The target is Lipopolysaccharide-assembly, a bacterial protein.

Target sequence: MMRREKMPSGTAEKTTPKGQREHRPLRIDWPLMGTVLLTLLLSGCGYSFSGMSKSAYPSTQSVFVDTFTNRTSEANLDIIIRAAFSNEIVQNGHFKLVSSRGEADAIFRGTILSLQVAPLAYKAGSLSAEDRITVTLELFFEERVNGRTLWTNGSFIGTGDYRVTAVGATEANRKNSLIKLAGDAAEKAYRLMMSDF

Starting nanobody (numbered sequentially along the chain): EVQLLESGGGEVQPGGSLRLSCAASGFTFSRAAMSWYRQAPGKQREWVSVINPRGHTKYAESVKGRFTISRDNAKNTLYLQMSSLRAEDTAVYYCVRFGGMGDYGVPSPNDYWGQGTLVTVKP

Here is the predicted structure of the unmutated complex.
């Protein structure tokens, strides 16, 4: 086998006076092996390229996430949702998130159109044991300079569930559900936007 | 309250054409992704096509090249132009507003469905 390392060519390399030949079970065609491995590594990176190599927004590099208009009675939901979209843009890494409108190529903005709460499950006495929150968003991605719509979804609906328990615990469960809903909404809306859908 | 009203169904010979329409109201049509689905007798609902607010389209492989989805945002109307119709295209066709939290092509509880219009391709 060591002898075959020079087949053609290839092997050994060291060899040793005859080339060869400390025992090297893995020394067959190292340059070819390296090329194949490099090629496979490049092929294996294809998934990470999908959002970068085929951007639907080739002239957009920086984004400002504007304040959300909150038409609901749920305090701070605008802050929660804006933070979720800002975090999604940062974690994805395709756009640079900027801190002012004037620095941005594009603006991401939206309106919280409605929030509804309904019982999902009951406990004894017809009392709610679990509630479902349904939030409806209107979302826009626009060029800053000319206001041209790059992407929009006018009826983006998200849901979150939480347990109804003692008053203080229920308020915490509700807030945690809203934070999770906002993160899920940001992730899914961003995926649609980046596929230009 | 959302309303989707399909029309334009009927009987047609193989190789023929039909244009389906869907009049939409109760939401901002120009900002919604819209889909067509169909359900043949005894079969599950099948996704046909989708169009986003910017006019980008996608099609099921079974209809690609034969069907064209379009929208008129001024009239709040979704269309499906069907050509080269085959017996296998016989189905009830549904206009659907995409609800946002699911993938297109997979029905979601947040999607809103019209009542459907029947297309029959005679043998």
């Amino acid at each position: 086998m060591m002898r075959r390392e020079k087949m053609p060519s290839g092997t050994a390399e060291k060899t040793t006076p005859k080339g060869q030949r400390e025992h090297r079970p893995l020394r067959i065609d190292w340059p070819l092996m390296g090329t194949v491995l490099l090629t496979l590594l490049l092929s294996g990176c294809g998934y990470s390229f999908s959002g970068m190599s085929k951007s639907a927004y080739p002239s957009t590099q920086s984004v400002f996430v504007d304040t959300f208009t909150n038409r609901t009675s749920e305090a701070n939901l605008d802050i929660i949702i804006r933070a979720a979209f800002s975090n999604e843009i940062v974690q994805n890494g395709h756009f640079k998130l900027v801190s002012s409108r004037g620095e941005a190529d594009a603006i991401f903005r939206g309106t919280i159109l409605s929030l509804q709460v309904a019982p999902l499950a009951y406990k004894a006495g017809s009392l709610s044991a679990e509630d479902r929150i349904t939030v409806t968003l209107e979302l826009f991605f626009e060029e800053r300079v000319n206001g041209r719509t790059l992407w929009t979804n006018g009826s983006f609906i998200g849901t979150g569930d939480y347990r109804v328990t003692a008053v203080g615990a229920t308020e915490a469960n509700r807030k945690n559900s809203l934070i999770k809903l906002a993160g899920d909404a940001a992730e899914k809306a961003y995926r649609l936007m980046m596929s230009d859908f | 309250e959302v309303q989707l009203l399909e029309s334009g169904g009927g009987e047609v010979q193989p190789g023929g054409s039909l244009r389906l329409s869907c009049a939409a109201s109760g939401f901002t049509f120009s900002r919604a992704a819209m889909s067509w689905y169909r359900q043949a007798p005894g079969k599950q609902r099948e996704w046909v096509s989708v169009i986003n607010p910017r006019g980008h389209t996608k099609y099921a492989e079974s209809v690609k090249g034969r069907f064209t989805i379009s929208r008129d945002n001024a009239k709040n109307t979704l269309y499906l132009q069907m050509s080269s119709l085959r017996a296998e295209d016989t189905a009830v066709y549904y206009c659907v507003r995409f609800g946002g939290m699911g993938d297109y092509g997979v029905p979601s509880p947040n999607d809103y469905w019209g009542q459907g219009t029947l297309v029959t391709v005679k043998p």

All structures and binding effects described here come from computation rather than experiment.

## Candidate 1

R31N + D103T was predicted to be deleterious. In the starting binder, R31 in CDR1 lay against target F140, T152 and G154 and formed a salt bridge with E138, while D103 in CDR3 paired with target R191. The variant could not be placed reliably, and neither replacement could be blamed individually.

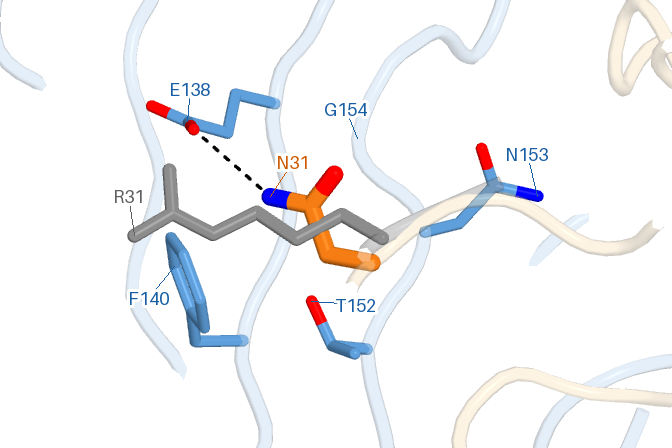
R31N, with the old side chain in gray, the new one in orange, and target E138, F140, T152 and G154 in blue. These views use one predicted model apiece and draw its polar contacts as dashes; the text follows the consensus of the predictions, so the two can differ.

## Candidate 2

With H56F, predicted affinity fell. The CDR2 histidine had hydrogen-bonded to target D196, which a phenylalanine side chain cannot do. An entirely nonpolar ring may be a poor neighbor for that carboxylate, though no dependable model showed where it went.

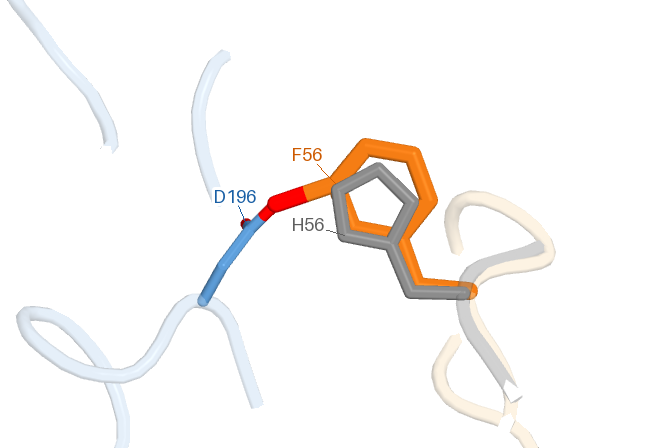
H56F beside target D196.

## Candidate 3

R31T was predicted to stabilize the complex greatly. Threonine kept the packing against target F140 and T152 and the main-chain hydrogen bond to G154. The salt bridge to target E138 disappeared, as did the one between binder D103 and target R191, so losing those pairs was probably not what hurt candidate 1. A compact side chain seemed to fit this strand surface better than a long, flexible one. This became the baseline.

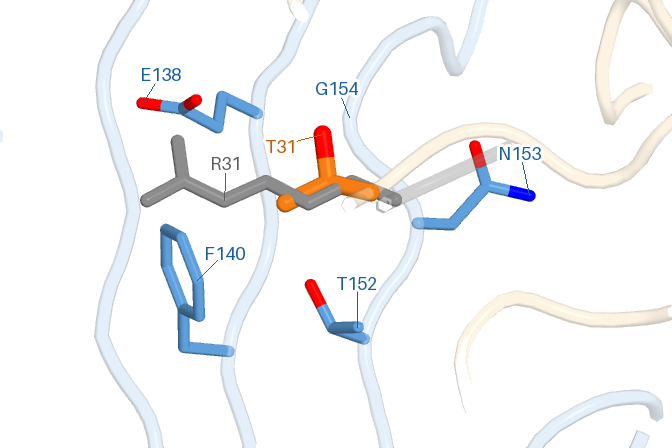
R31T among target E138, F140, T152 and G154.

## Candidate 4

Predicted binding was much weaker with N52D. In CDR2, N52 had hydrogen-bonded to the backbone of target D196 and rested on F197. No credible pose emerged, but the chemistry suggests a reason: aspartate lacks the amide's hydrogen-bond donor and brings a negative charge close to an acidic residue.

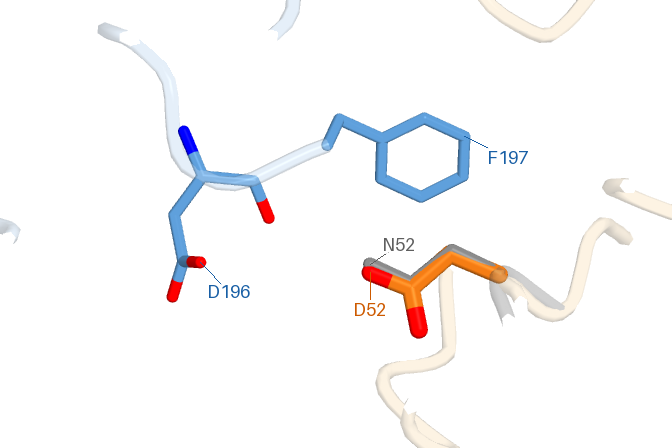
N52D laid onto the baseline pose, near target D196 and F197.

## Candidate 5

T31I + F98M was predicted to be strongly deleterious. Isoleucine retained threonine's contacts and added packing against target E138 and G154. In CDR3, M98 made a backbone hydrogen bond to target S155 but gave up phenylalanine's contact with L192, and binder M101 lost target D184. Either the missing ring or a greasy group beside E138 could have been responsible.

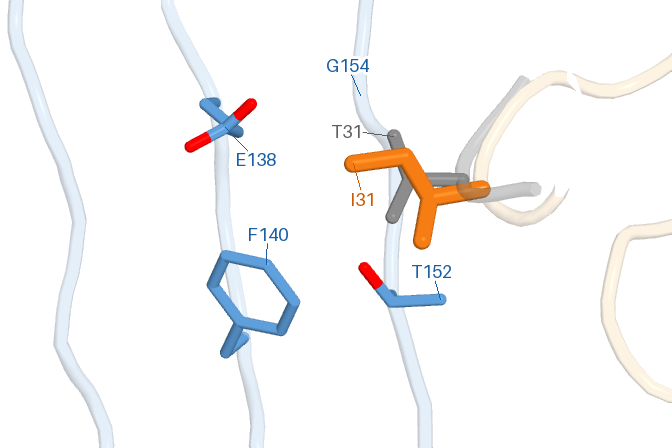
T31I with target E138, F140, T152 and G154.

## Candidate 6

Predicted affinity dropped with F98D + G100N. Aspartate lost the hydrophobic contact with target L192 and only grazed S155, while N100, like the glycine before it, hardly engaged the target. Binder T31 and M101 also came away from target T152 and F156, respectively. Putting a charge where a ring had met leucine was a plausible cause, but it was not isolated.

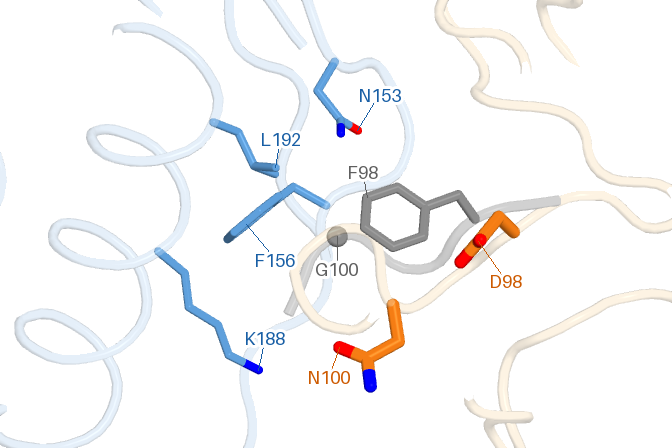
F98D + G100N near target F156, K188 and L192.

## Candidate 7

T31N + M101I was predicted to destabilize the complex severely. M101 in CDR3 had spanned the target strand at F156, I157 and G158 and the helix at D184 and A185. Isoleucine might be too short for that, and asparagine might pack less well than threonine on target F140. With the variant's placement uncertain, both remained inferences.

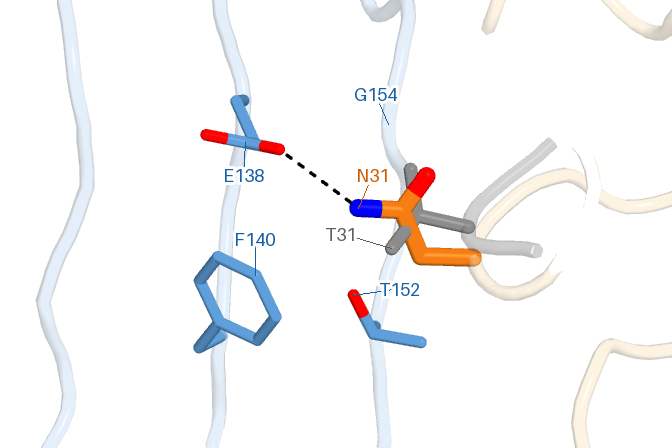
T31N next to target E138, F140, T152 and G154.

## Candidate 8

For P53Q + F98L + M101H, predicted binding was far weaker. These replacements altered the binder's packing partners for target T152, L192 and the strand around F156 all at once. Two of them made a nonpolar side chain polar, but there was no trustworthy structure to show which mattered.

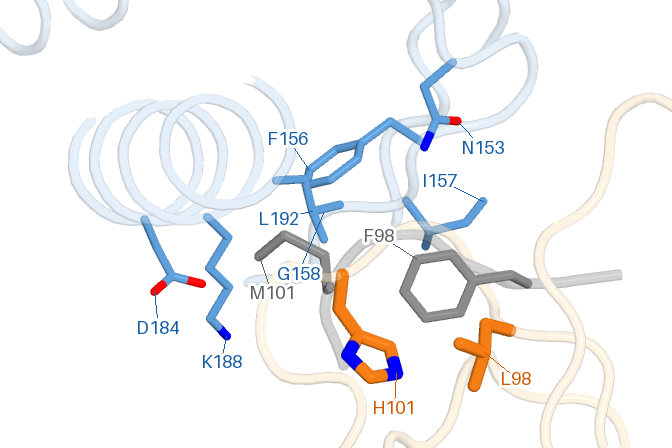
F98L + M101H with target F156, I157, D184, K188 and L192.

## Candidate 9

Predicted affinity fell sharply with T31N + H56R + M101F. Some new contacts looked attractive: N31 hydrogen-bonded to target E138, and R56 formed a salt bridge with target D196. However, N31 no longer packed against target F140 or T152, and F101 reached target K188 but lost F156 and A185. The lost nonpolar packing may have outweighed the polar gains.

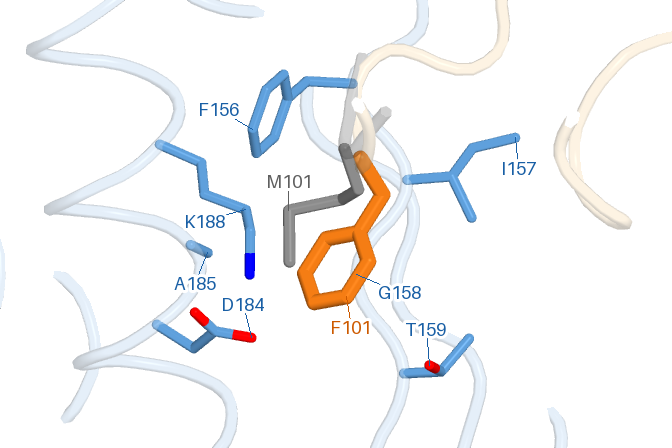
M101F among target F156, I157, G158, D184, A185 and K188.

## Candidate 10

P53V + Y104V was predicted to be highly deleterious. The valines still touched target T152 and F197, respectively, so their own contacts did not explain it. Elsewhere, binder G99 lost its main-chain hydrogen bond with target I157, and binder R97 and M101 lost packing against S155 and G158. This suggested that CDR3 had loosened from the target strand.

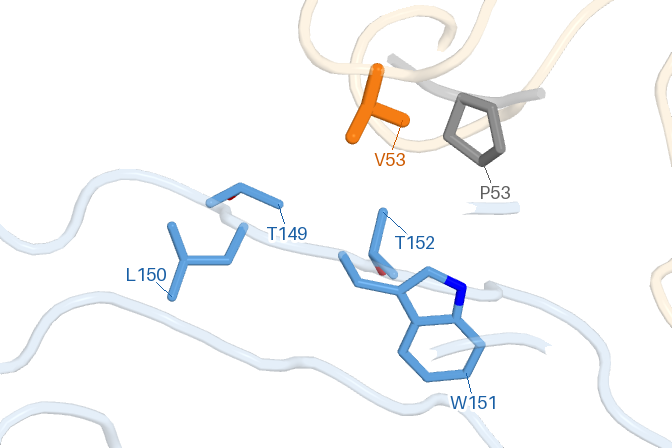
P53V alongside target T149, L150, W151 and T152.

## Candidate 11

R54Y + G100N made predicted binding much weaker. R54 in CDR2 had formed a salt bridge with target D196 and both packed against L150 and hydrogen-bonded to its backbone. Tyrosine cannot supply that charge, which may account for the result. The complex was too uncertain to interpret, though, and G100N may have contributed.

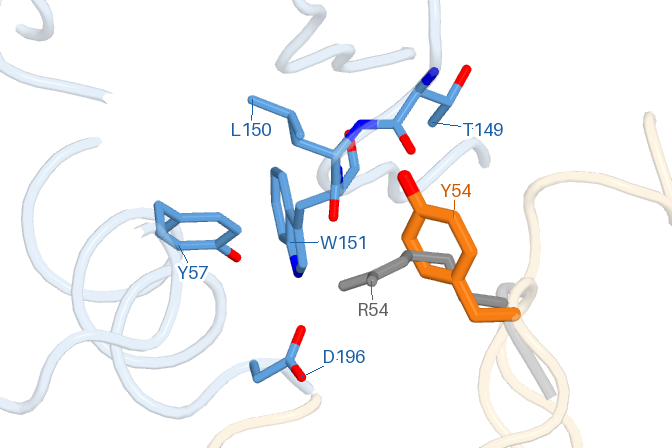
R54Y superimposed on the baseline pose, near target L150, W151 and D196.

## Candidate 12

G99Y + G100I + D103S was predicted to destabilize the complex greatly, and no convincing pose was found. D103 had no stable partner in the baseline, whereas G99 made the main-chain hydrogen bond to target I157. Bulky side chains in place of consecutive glycines could have kept the loop from taking the shape that bond required.

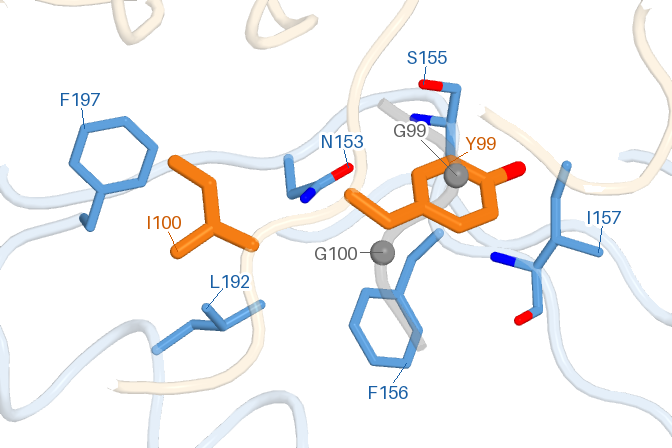
G99Y + G100I laid onto the baseline pose, with target S155, F156, I157 and L192.

## Candidate 13

With A33I + Y104V, predicted affinity rose. A33 in CDR1 had made no consistent contact, but isoleucine reached target F197, which V104 also touched, as tyrosine had. Extra hydrophobic cover for that ring was a reasonable explanation, although the two replacements were not separated. The result also showed that Y104V, present in candidate 10, could be tolerated in another setting. Both were carried into the baseline.

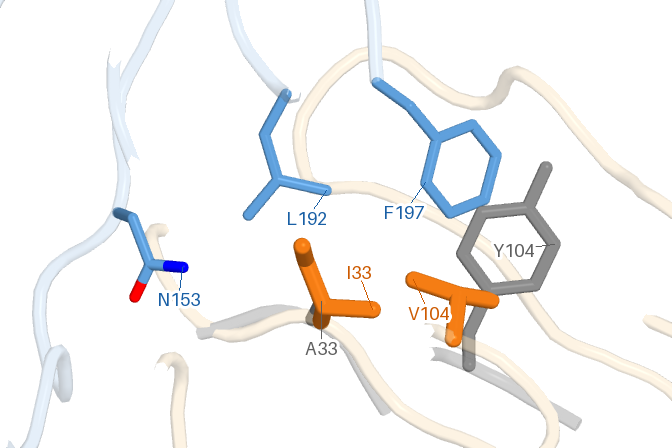
A33I + Y104V near target N153, L192 and F197.

## Candidate 14

Predicted affinity fell steeply with P53Y + R54I. Y53 packed along target T149, W151 and T152 and hydrogen-bonded to the backbone of L150 and W151. I54, however, held no lasting contact, giving up arginine's hydrogen bonds and its salt bridge to target D196. Binder T31 also left target F140. As in candidate 11, removing R54 was a likely cost, though not an isolated one.

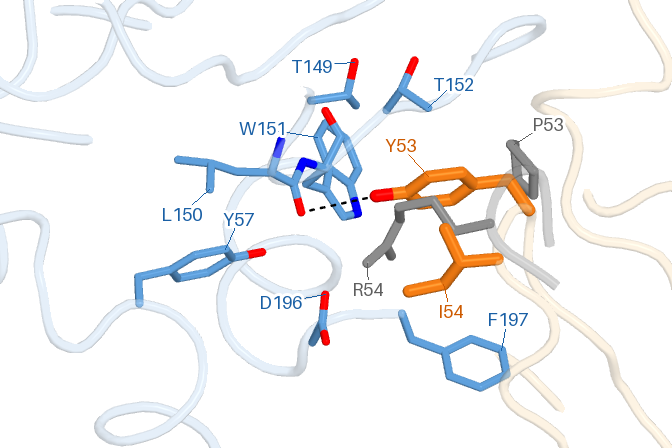
P53Y + R54I with target T149, L150, W151, T152 and D196.

## Candidate 15

M101I on its own was predicted to be deleterious. In this baseline, methionine touched target F156 and G158 on the strand and D184, A185 and K188 on the helix, while isoleucine met only I157. A long, flexible, unbranched side chain appeared to suit the space, which also fit the poor predictions for candidates carrying histidine or phenylalanine here.

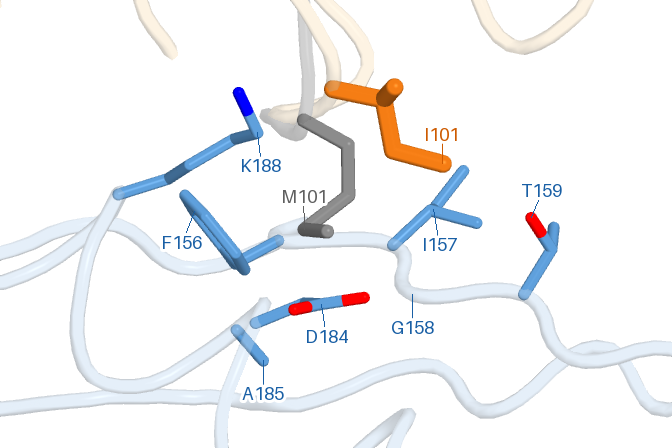
M101I among target F156, I157, G158, D184, A185 and K188.

## Candidate 16

I33L + H56Y + F98Y was predicted to be beneficial. L33 kept target F197 and added L192, while Y98 kept target L192 and added F156. Y56 lay against target D196, without histidine's hydrogen bond to that residue's backbone or its F197 contact, and binder V104 also lost F197. More continuous hydrophobic packing around L192 may have compensated, but no single replacement could be credited. All three were kept.

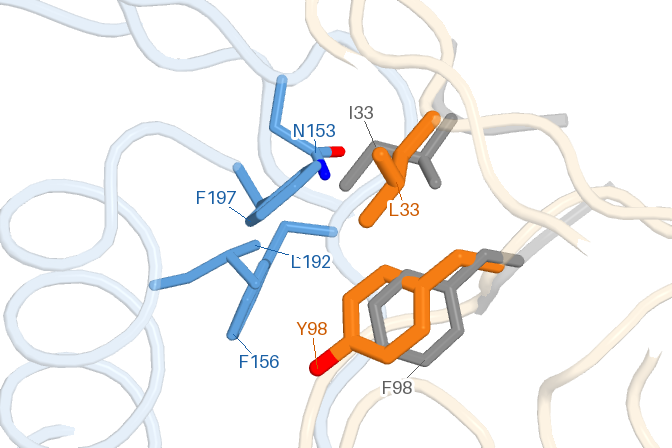
I33L + F98Y beside target F156, L192 and F197.

## The resulting design

Candidate 16 ranked best overall. It differed from the start by R31T + A33L + H56Y + F98Y + Y104V, its predicted binding was far stronger, and its interface was modelled with confidence.

Final sequence: EVQLLESGGGEVQPGGSLRLSCAASGFTFSTALMSWYRQAPGKQREWVSVINPRGYTKYAESVKGRFTISRDNAKNTLYLQMSSLRAEDTAVYYCVRYGGMGDVGVPSPNDYWGQGTLVTVKP

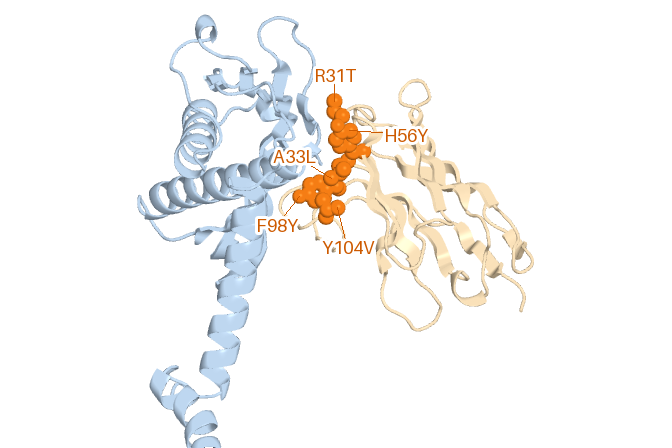
The whole final complex, with the target in pale blue, the binder in pale orange and the side chains that differ from the start as orange spheres.

## What this target asks of a binder

The predictions favored closely fitted, largely nonpolar packing. That meant a compact threonine at binder position 31 against target F140 and T152, an aliphatic residue at 33 long enough to reach target F197, an aromatic ring at 98 against target L192, and methionine at 101 between the target's strand and helix. Binder positions 56 and 104 allowed some variation, with tyrosine and valine accepted as parts of combinations.

Around target D196, the models favored a neutral hydrogen-bond donor at binder position 52 and arginine at 54. Main-chain hydrogen bonds from binder T31 and G99 to target G154 and I157 completed the interface. Every candidate that altered binder P53, R54, G99 or G100 ranked lower, although none of those positions was changed alone.

The predictions argued against an acid at binder position 52, phenylalanine at 56 and isoleucine at 101, and, less directly, against crowding the CDR3 glycines or trading established packing for extra salt bridges and hydrogen bonds.